Designing a nanobody against a Spirochaetes nucleotidyltransferase domain protein

The target is a nucleotidyltransferase domain protein from Spirochaetes bacterium ADurb.Bin110, possibly a single domain of it: MTNKIEYLDRIMDKLGELNIYKVILFGSYANGSADEESDIDLIVILDEDYSPKDYDDWLEIKMKVRRVLREINNDVALNLLVYTRPQYEMIRNEMNSFQKEIHETGKVLYEKAS

The starting binder is a nanobody of 122 residues: QVQLAESGGGLVQAGGSLRLSCAASGRNFSFEAMGWFRQAPGKERDFVAGIEVGFGLTYYADSVKGRFTITRDNYKNTLYLQMDSLKPEDTAVYYCKGHAINFRTGETYDVWGQGTLVTVSS

The two are predicted to dock like this:
């Protein structure tokens, strides 16, 4: 039986099927307070060069990642925030309490070399 | 399972304001996005405004930009639509929509509310 630590390895292996720019772990797994009931909280930035035009276009971007992780999500709850690179650059330029949390306690699990 | 309930509709004069609310209830779910749609008599249901869960990015139909504001209360699991500078052409049944995921199964699905009528008189 796979423990929760090994879920991250499986997740990263599956995300290898996609063109990923960056993956950031946040929440209880990143700050060390996770227990057996905790979600795994991830920000996934796709290495894609467009901004979604509308609500449905944006949902499809998130669904790409959901589909790849479907099997793992059956075993562990995943809170996924999915963006393209242009969206991520826009978000980085806005400061709020959530951005501060990500900056202060988030852990970069993967970042594509420039 | 997951249910959405709109409220706040009514009759208002042109130039007036209304605030719609959409309360979510249920178990083993989260929303990845929520939005407002509207359907005027004899018309198809049109997108009005949407908000993604996370950093809270918003999207608006051109016809409502600058007049309508979508917000979400994470603690109450409630979606709002502030409608200012209302026009007669805003008259419609307004629907709340959520794109949900069941945490236990990984299944995704759309949820619609029952609708709330907004009538804007000239």
């Amino acid at each position: 039986m796979t423990n929760k630590i090994e879920y991250l390895d499986r997740i990263m292996d599956k995300l290898g099927e996609l063109n990923i720019y960056k993956v950031i772990l946040f929440g209880s797994y990143a700050n060390g307070s996770a227990d057996e009931e905790s979600d795994i909280d991830l920000i996934v930035i796709l290495d894609e060069d467009y901004s979604p035009k509308d609500y449905d276009d944006w949902l499809e971007i998130k669904m790409k990642v959901r589909r790849v992780l479907r099997e793992i999500n059956n075993d562990v709850a995943l809170n996924l925030l999915v963006y393209t690179r242009p969206q991520y650059e826009m978000i980085r330029n806005e400061m709020n309490s959530f951005q501060k949390e990500i900056h202060e306690t988030g852990k970069v699990l993967y970042e594509k070399a420039s | 399972q997951v249910q959405l309930a709109e409220s706040g509709g009514g009759l208002v004069q042109a130039g007036g304001s209304l605030r719609l609310s959409c309360a979510a209830s249920g178990r083993n779910f989260s929303f990845e996005a929520m939005g407002w749609f509207r359907q005027a008599p004899g018309k198809e249901r049109d997108f009005v405004a949407g908000i993604e869960v996370g950093f809270g990015l918003t999207y608006y139909a051109d016809s409502v930009k600058g007049r309508f504001t979508i917000t979400r209360d994470n603690y109450k699991n409630t979606l709002y639509l502030q409608m200012d500078s209302l026009k007669p052409e805003d008259t419609a049944v307004y629907y709340c929509k959520g794109h949900a995921i069941n945490f236990r199964t990984g299944e995704t699905y759309d949820v619609w509310g029952q609708g709330t009528l907004v009538t804007v008189s000239s």

Residues are numbered sequentially along each chain, with no antibody numbering scheme. The structures and binding effects described here may be plausible, but all are computed and none is measured.

The site spans helices, strands and loops. In the starting model, the binder's CDR2 loop sets Phe55 and Leu57 against a largely hydrophobic patch around target Tyr83 and Ile91, while binder Glu52 meets target Trp58 and Tyr83. Glu32 of CDR1 and residues of CDR3 face a target helix bearing Leu59, Lys62, Met63 and Arg66. Target Tyr55 lies against binder Ala33, Phe47 and Lys97. Each mutant is made from, and compared with, the best design so far, called the reference.

1. What does Phe103Tyr in CDR3 do? Predicted binding is essentially unchanged, and the starting design remains the reference. The phenylalanine only grazes target Asp39, Asn73, Ala77 and Leu78, and the tyrosine makes no lasting contact. The added hydroxyl appears to find no partner at this edge of the site.

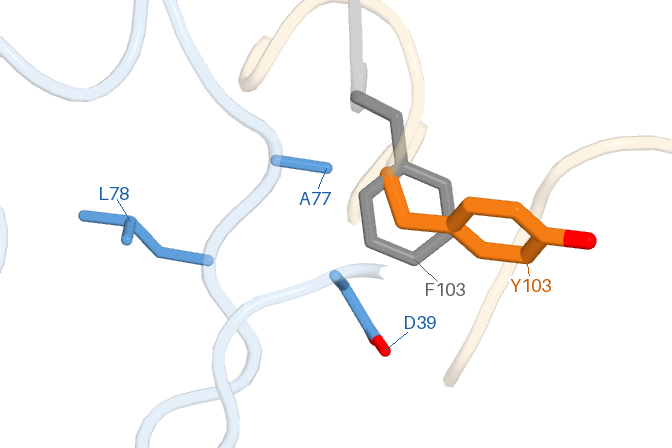
Phe103Tyr is shown near target Asp39, Ala77 and Leu78, with the old side chain in gray, the new one in orange and target residues in blue. In every panel, a dashed line is a polar contact in that particular model; the text goes by what most predictions agree on, which may be fewer bonds.

2. How does Phe55His in CDR2 fare? The modelled interaction gets much weaker, so the substitution is dropped. Binder Phe55 nestles among target Ile43, Tyr83, Ile91, Phe98 and Gln99 and makes a backbone hydrogen bond to Tyr83. With histidine, the binder cannot be placed reliably on the target. A smaller, more polar ring probably suits these greasy surroundings poorly, since burying its nitrogens without partners is costly.

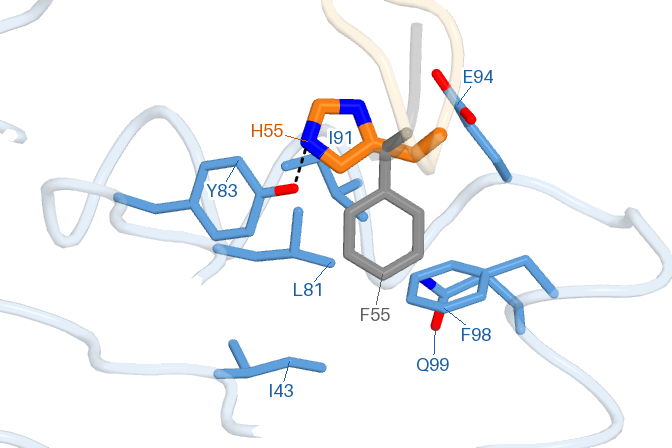
Phe55His is shown among target residues including Ile43, Tyr83, Ile91 and Phe98.

3. What happens when Glu52Asp shortens an acidic side chain in CDR2? The mutant is about as likely to bind, by the model, and the reference keeps its glutamate. Binder Glu52 rests against target Trp58 and Tyr83 and hydrogen bonds to the latter. Aspartate gives up Trp58 but retains both interactions with Tyr83, which suggests that these matter more than the extra reach.

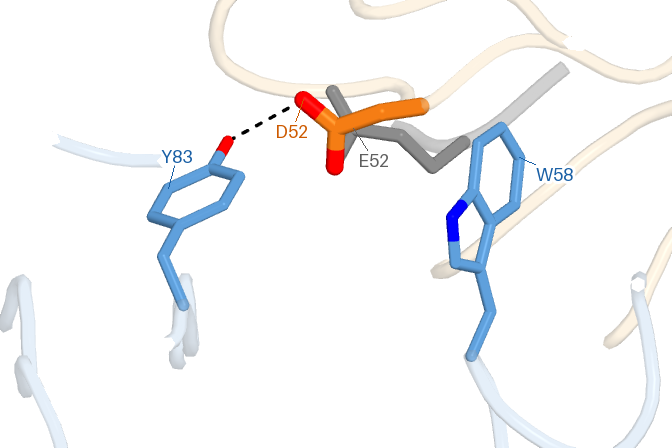
Glu52Asp is shown beside target Trp58 and Tyr83.

4. What follows from Phe55Asn? Predicted binding is sharply reduced, and phenylalanine stays. The mutant has no dependable binding arrangement, so its contacts cannot be described. Asparagine is short and polar, and it presumably cannot cover target Ile43, Ile91 and Phe98 as the phenyl ring does.

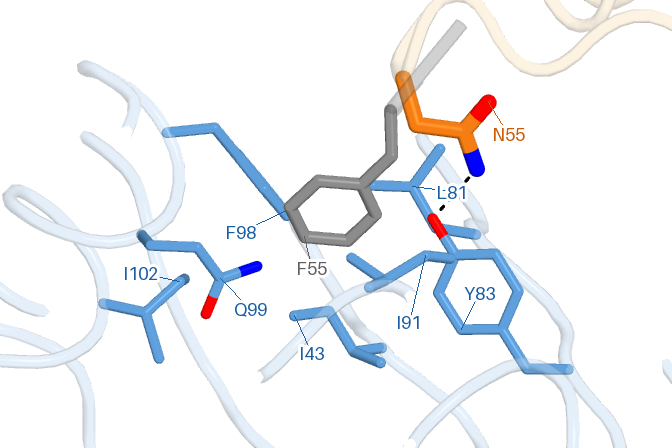
Phe55Asn is shown with target residues including Ile43, Tyr83, Ile91, Phe98 and Ile102.

5. How does Ser30Arg/Ile101Val/Arg104His, spanning CDR1 and CDR3, compare? Predicted binding is improved, and this mutant becomes the reference. Binder Ser30 has no stable partner, whereas arginine forms a salt bridge with target Asp39 and lies against Asn79. Binder Val101 touches target Arg66 as the isoleucine does. Binder His104 brushes target Asn73 and Asn74, where the arginine brushes only Asn74. The salt bridge is the most visible difference, but the substitutions arrive together and none can be credited alone.

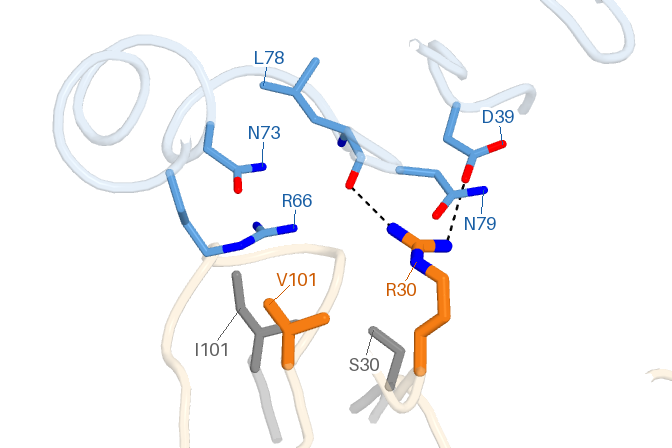
Ser30Arg/Ile101Val is shown with target Asp39, Arg66, Asn73, Leu78 and Asn79.

6. What is the effect of Arg30Tyr/Phe55Tyr/Leu57Thr? The combination is predicted to weaken binding greatly and is not kept. No trustworthy complex emerges. The substitutions remove the charge that pairs with target Asp39, add a hydroxyl to the ring in the hydrophobic patch, and put a small polar residue where leucine covers target Tyr83, Gln87, Met90 and Ile91. Any of these could contribute, and this mutant cannot separate them.

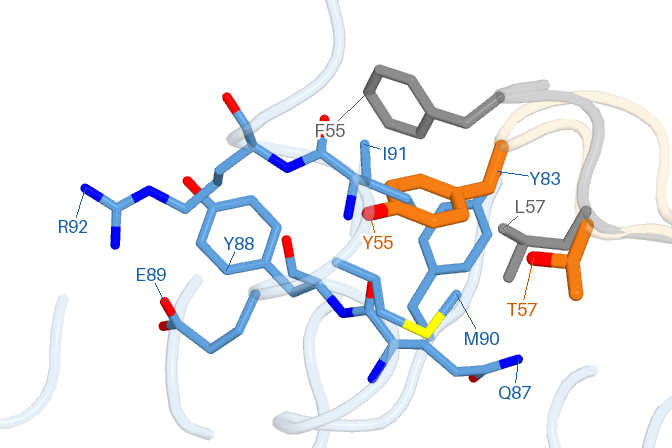
Phe55Tyr/Leu57Thr is overlaid on the earlier design's pose, near target residues including Tyr83, Gln87, Met90 and Ile91.

7. What does Arg30Asn do by itself? The modelled interaction stays about as strong, and Arg30 remains in the reference. Asparagine loses both the salt bridge to target Asp39 and the contact with Asn79, with nothing steady in their place. The salt bridge therefore seems dispensable, a reason for caution in using it to explain the fifth mutant.

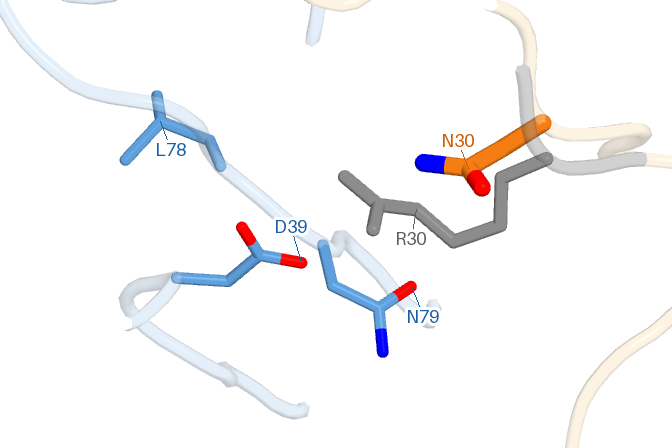
Arg30Asn is shown near target Asp39, Leu78 and Asn79.

8. How does the interface respond to Glu52Met? By the model, the mutant is far less likely to bind, and it is set aside. In the current reference, binder Glu52 touches target Trp58 and Tyr83, hydrogen bonds to Tyr83 and forms a salt bridge with Lys62. The methionine mutant finds no convincing position on the target. Since aspartate is tolerated in the starting design, the carboxylate seems more important here than side chain length.

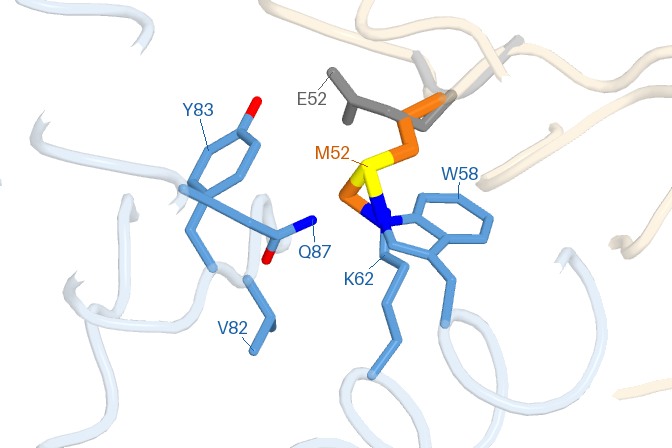
Glu52Met is shown with target residues including Trp58, Lys62 and Tyr83.

9. What comes of Thr108Val, which swaps a hydroxyl for a methyl group in CDR3? Predicted binding is about the same, so threonine stays. Binder Thr108 only skims target Met63 and Arg66, while valine settles against Met63. That pairing of nonpolar groups is chemically reasonable, but it apparently adds too little to matter.

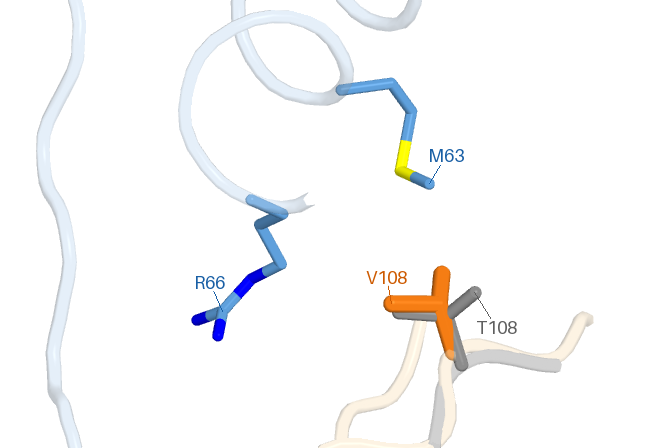
Thr108Val is shown beside target Met63 and Arg66.

10. Where does Phe55Ile leave the design? The substitution is predicted to diminish binding and is not carried forward. Isoleucine still meets target Tyr83, Ile91 and Phe98, but loses Ile43, Gln99 and the backbone hydrogen bond to Tyr83. The setback is milder than those with histidine and asparagine. This suggests that hydrophobicity supplies part of what the position needs, and the size and flat shape of the phenyl ring supply the rest.

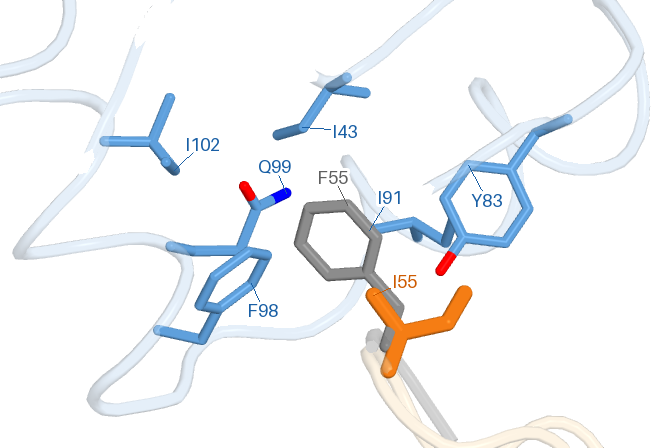
Phe55Ile is shown among target Ile43, Tyr83, Ile91, Phe98, Gln99 and Ile102.

11. What happens when Gly106Leu adds a side chain to CDR3? The modelled interaction gets stronger, making this the new reference. Glycine has only glancing contact with target Arg66 and Asn73, while leucine rests on target Ala77. Elsewhere, binder Glu32 gains a salt bridge to target Lys62, binder Phe47 reaches target Asp54, and binder His99 gains a backbone hydrogen bond to target Tyr55. Binder Arg30 and Ala33 lose their packing against target Asn79 and Tyr55, respectively. The benefit may come from the new hydrophobic contact, from these wider adjustments, or from both.

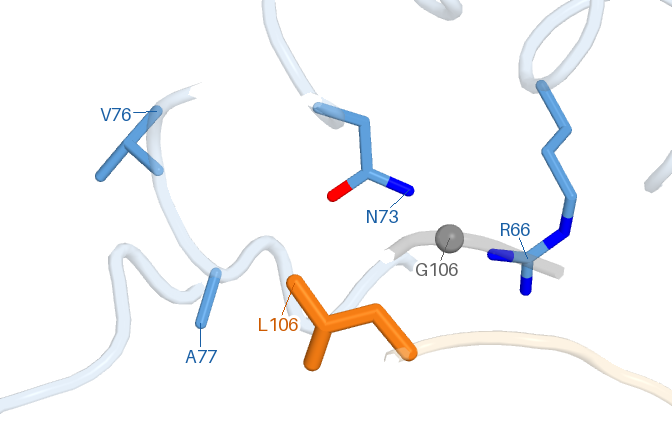
Gly106Leu is shown with target Arg66, Asn73, Val76 and Ala77.

12. How does Val53Ala in CDR2 turn out? Predicted binding is reduced, and valine is retained. Binder Val53 makes only faint contact with target Leu81 and Tyr83, and alanine has no steady contact, so the direct contacts explain little. Binder Arg30 regains target Asn79, but binder Phe55 loses target Ile102, and binder Asp110 loses its hydrogen bond to target Tyr55. The valine may help hold CDR2 in a shape that seats the rest of the interface.

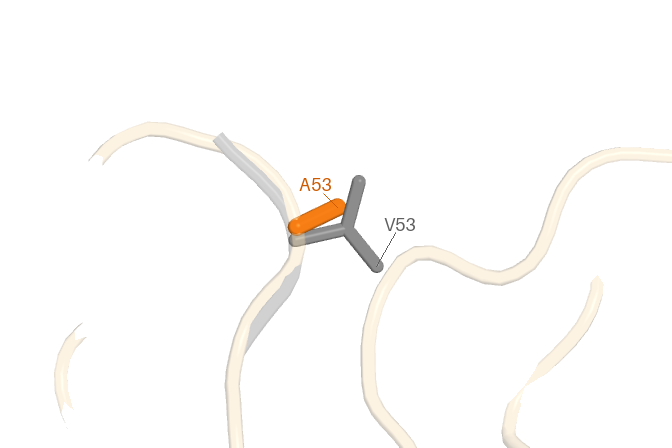
Val53Ala is shown with no target residue close enough to be drawn.

13. What does Leu57Ser bring to the same loop? The mutant is much less likely to bind, by the model, and the reference stands. Binder Leu57 lies across target Tyr83, Gln87 and Ile91, whereas the serine mutant gives no reliable complex. A small polar residue probably leaves this part of the hydrophobic patch uncovered. That reading also fits the sixth mutant, although its threonine comes with other substitutions.

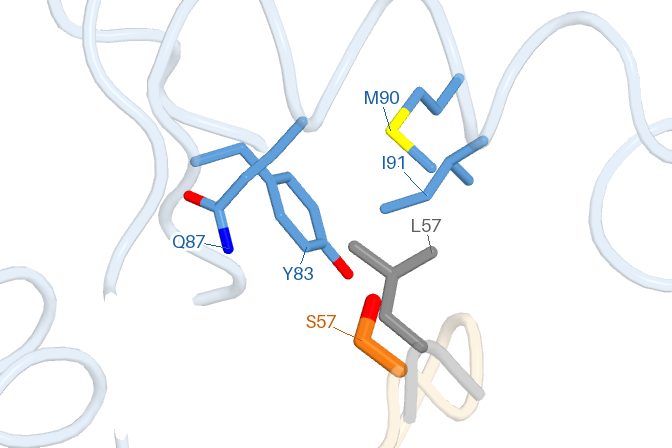
Leu57Ser is shown against target Tyr83, Gln87, Met90 and Ile91.

14. What is the result of Glu32Pro in CDR1? Predicted binding is greatly reduced, so glutamate stays. Binder Glu32 leans on target Trp58 and forms salt bridges with Lys62 and Arg66. With proline, the binder's placement becomes uncertain. Proline removes the charge that complements this basic helix face and also restricts the loop backbone, and either effect could be responsible.

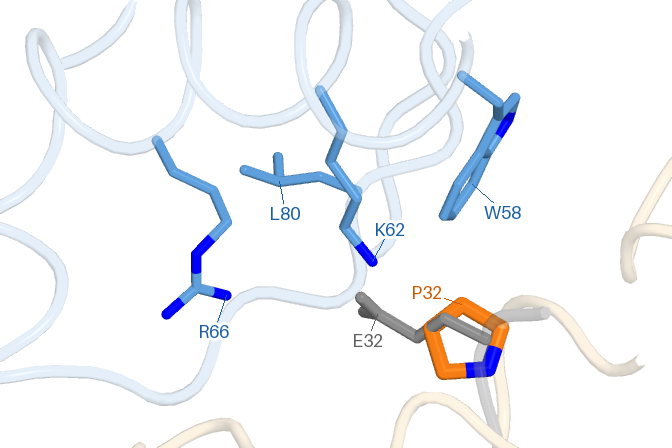
Glu32Pro is shown with target Trp58, Lys62, Arg66 and Leu80.

15. What about Ala33Gly, one residue along? It is predicted to strengthen binding, and the mutant takes over as the reference. Alanine sits against target Trp58, while glycine only brushes target Tyr55 and Trp58. These contacts do not explain the gain. Removing the methyl group might let the loop relax or give the target's aromatic rings more room, but that is conjecture.

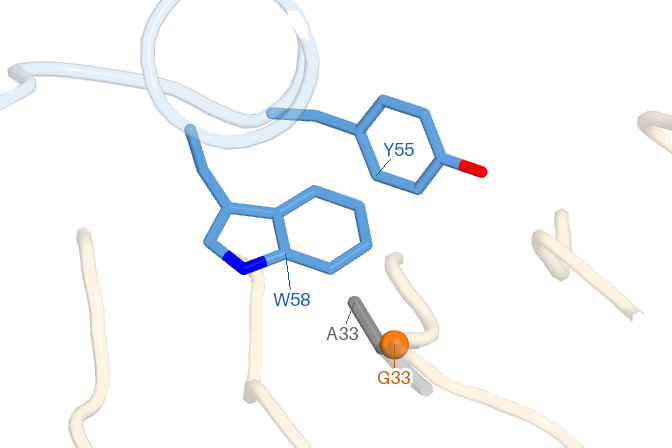
Ala33Gly is shown beside target Tyr55 and Trp58.

16. How does Leu57Phe compare? Predicted binding is effectively unchanged, and leucine is kept. Both side chains cover target Tyr83, Gln87, Met90 and Ile91. Taken with the serine result, this suggests that the position needs a sizeable hydrophobic group but gains nothing further from an aromatic ring.

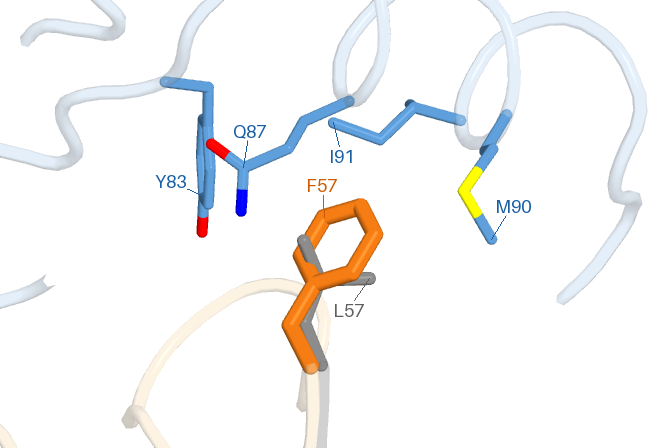
Leu57Phe is shown against target Tyr83, Gln87, Met90 and Ile91.

The best design overall carries Ser30Arg/Ala33Gly/Ile101Val/Arg104His/Gly106Leu. Its predicted binding is greatly improved over the start, and its interface is modelled with confidence. Its sequence is: QVQLAESGGGLVQAGGSLRLSCAASGRNFRFEGMGWFRQAPGKERDFVAGIEVGFGLTYYADSVKGRFTITRDNYKNTLYLQMDSLKPEDTAVYYCKGHAVNFHTLETYDVWGQGTLVTVSS

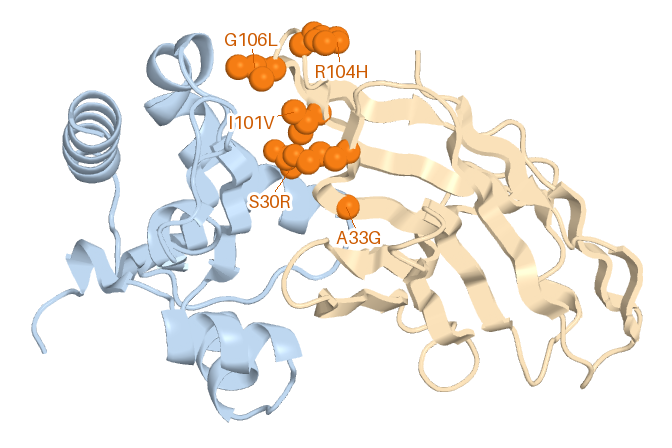
The final complex is shown with the target in pale blue, the binder in pale orange and the side chains that differ from the start as orange spheres.

Against this target, the predictions favor hydrophobic CDR2 side chains over the patch around target Tyr83, Ile91 and Phe98. Phenylalanine is the best residue tried at binder position 55, and either leucine or phenylalanine suits position 57, with Val53 possibly supporting the loop. They also favor an acidic residue at binder position 52 to hydrogen bond with target Tyr83, and glutamate over proline at position 32, facing target Lys62 and Arg66. In the final model, binder Phe37, Phe47, Lys97, His99 and Asp110 surround target Tyr55, and binder Tyr59 hydrogen bonds to target Gln87, though no mutant tests these positions.

The predicted gains that can be traced to single substitutions lie outside CDR2, with leucine at binder position 106 reaching target Ala77 and glycine at position 33. Binder positions 30, 103 and 108 tolerate the single substitutions tried. The predictions argue against polar residues or isoleucine at binder position 55, a small polar residue at 57, methionine in place of the acid at 52, alanine at 53 and proline at 32.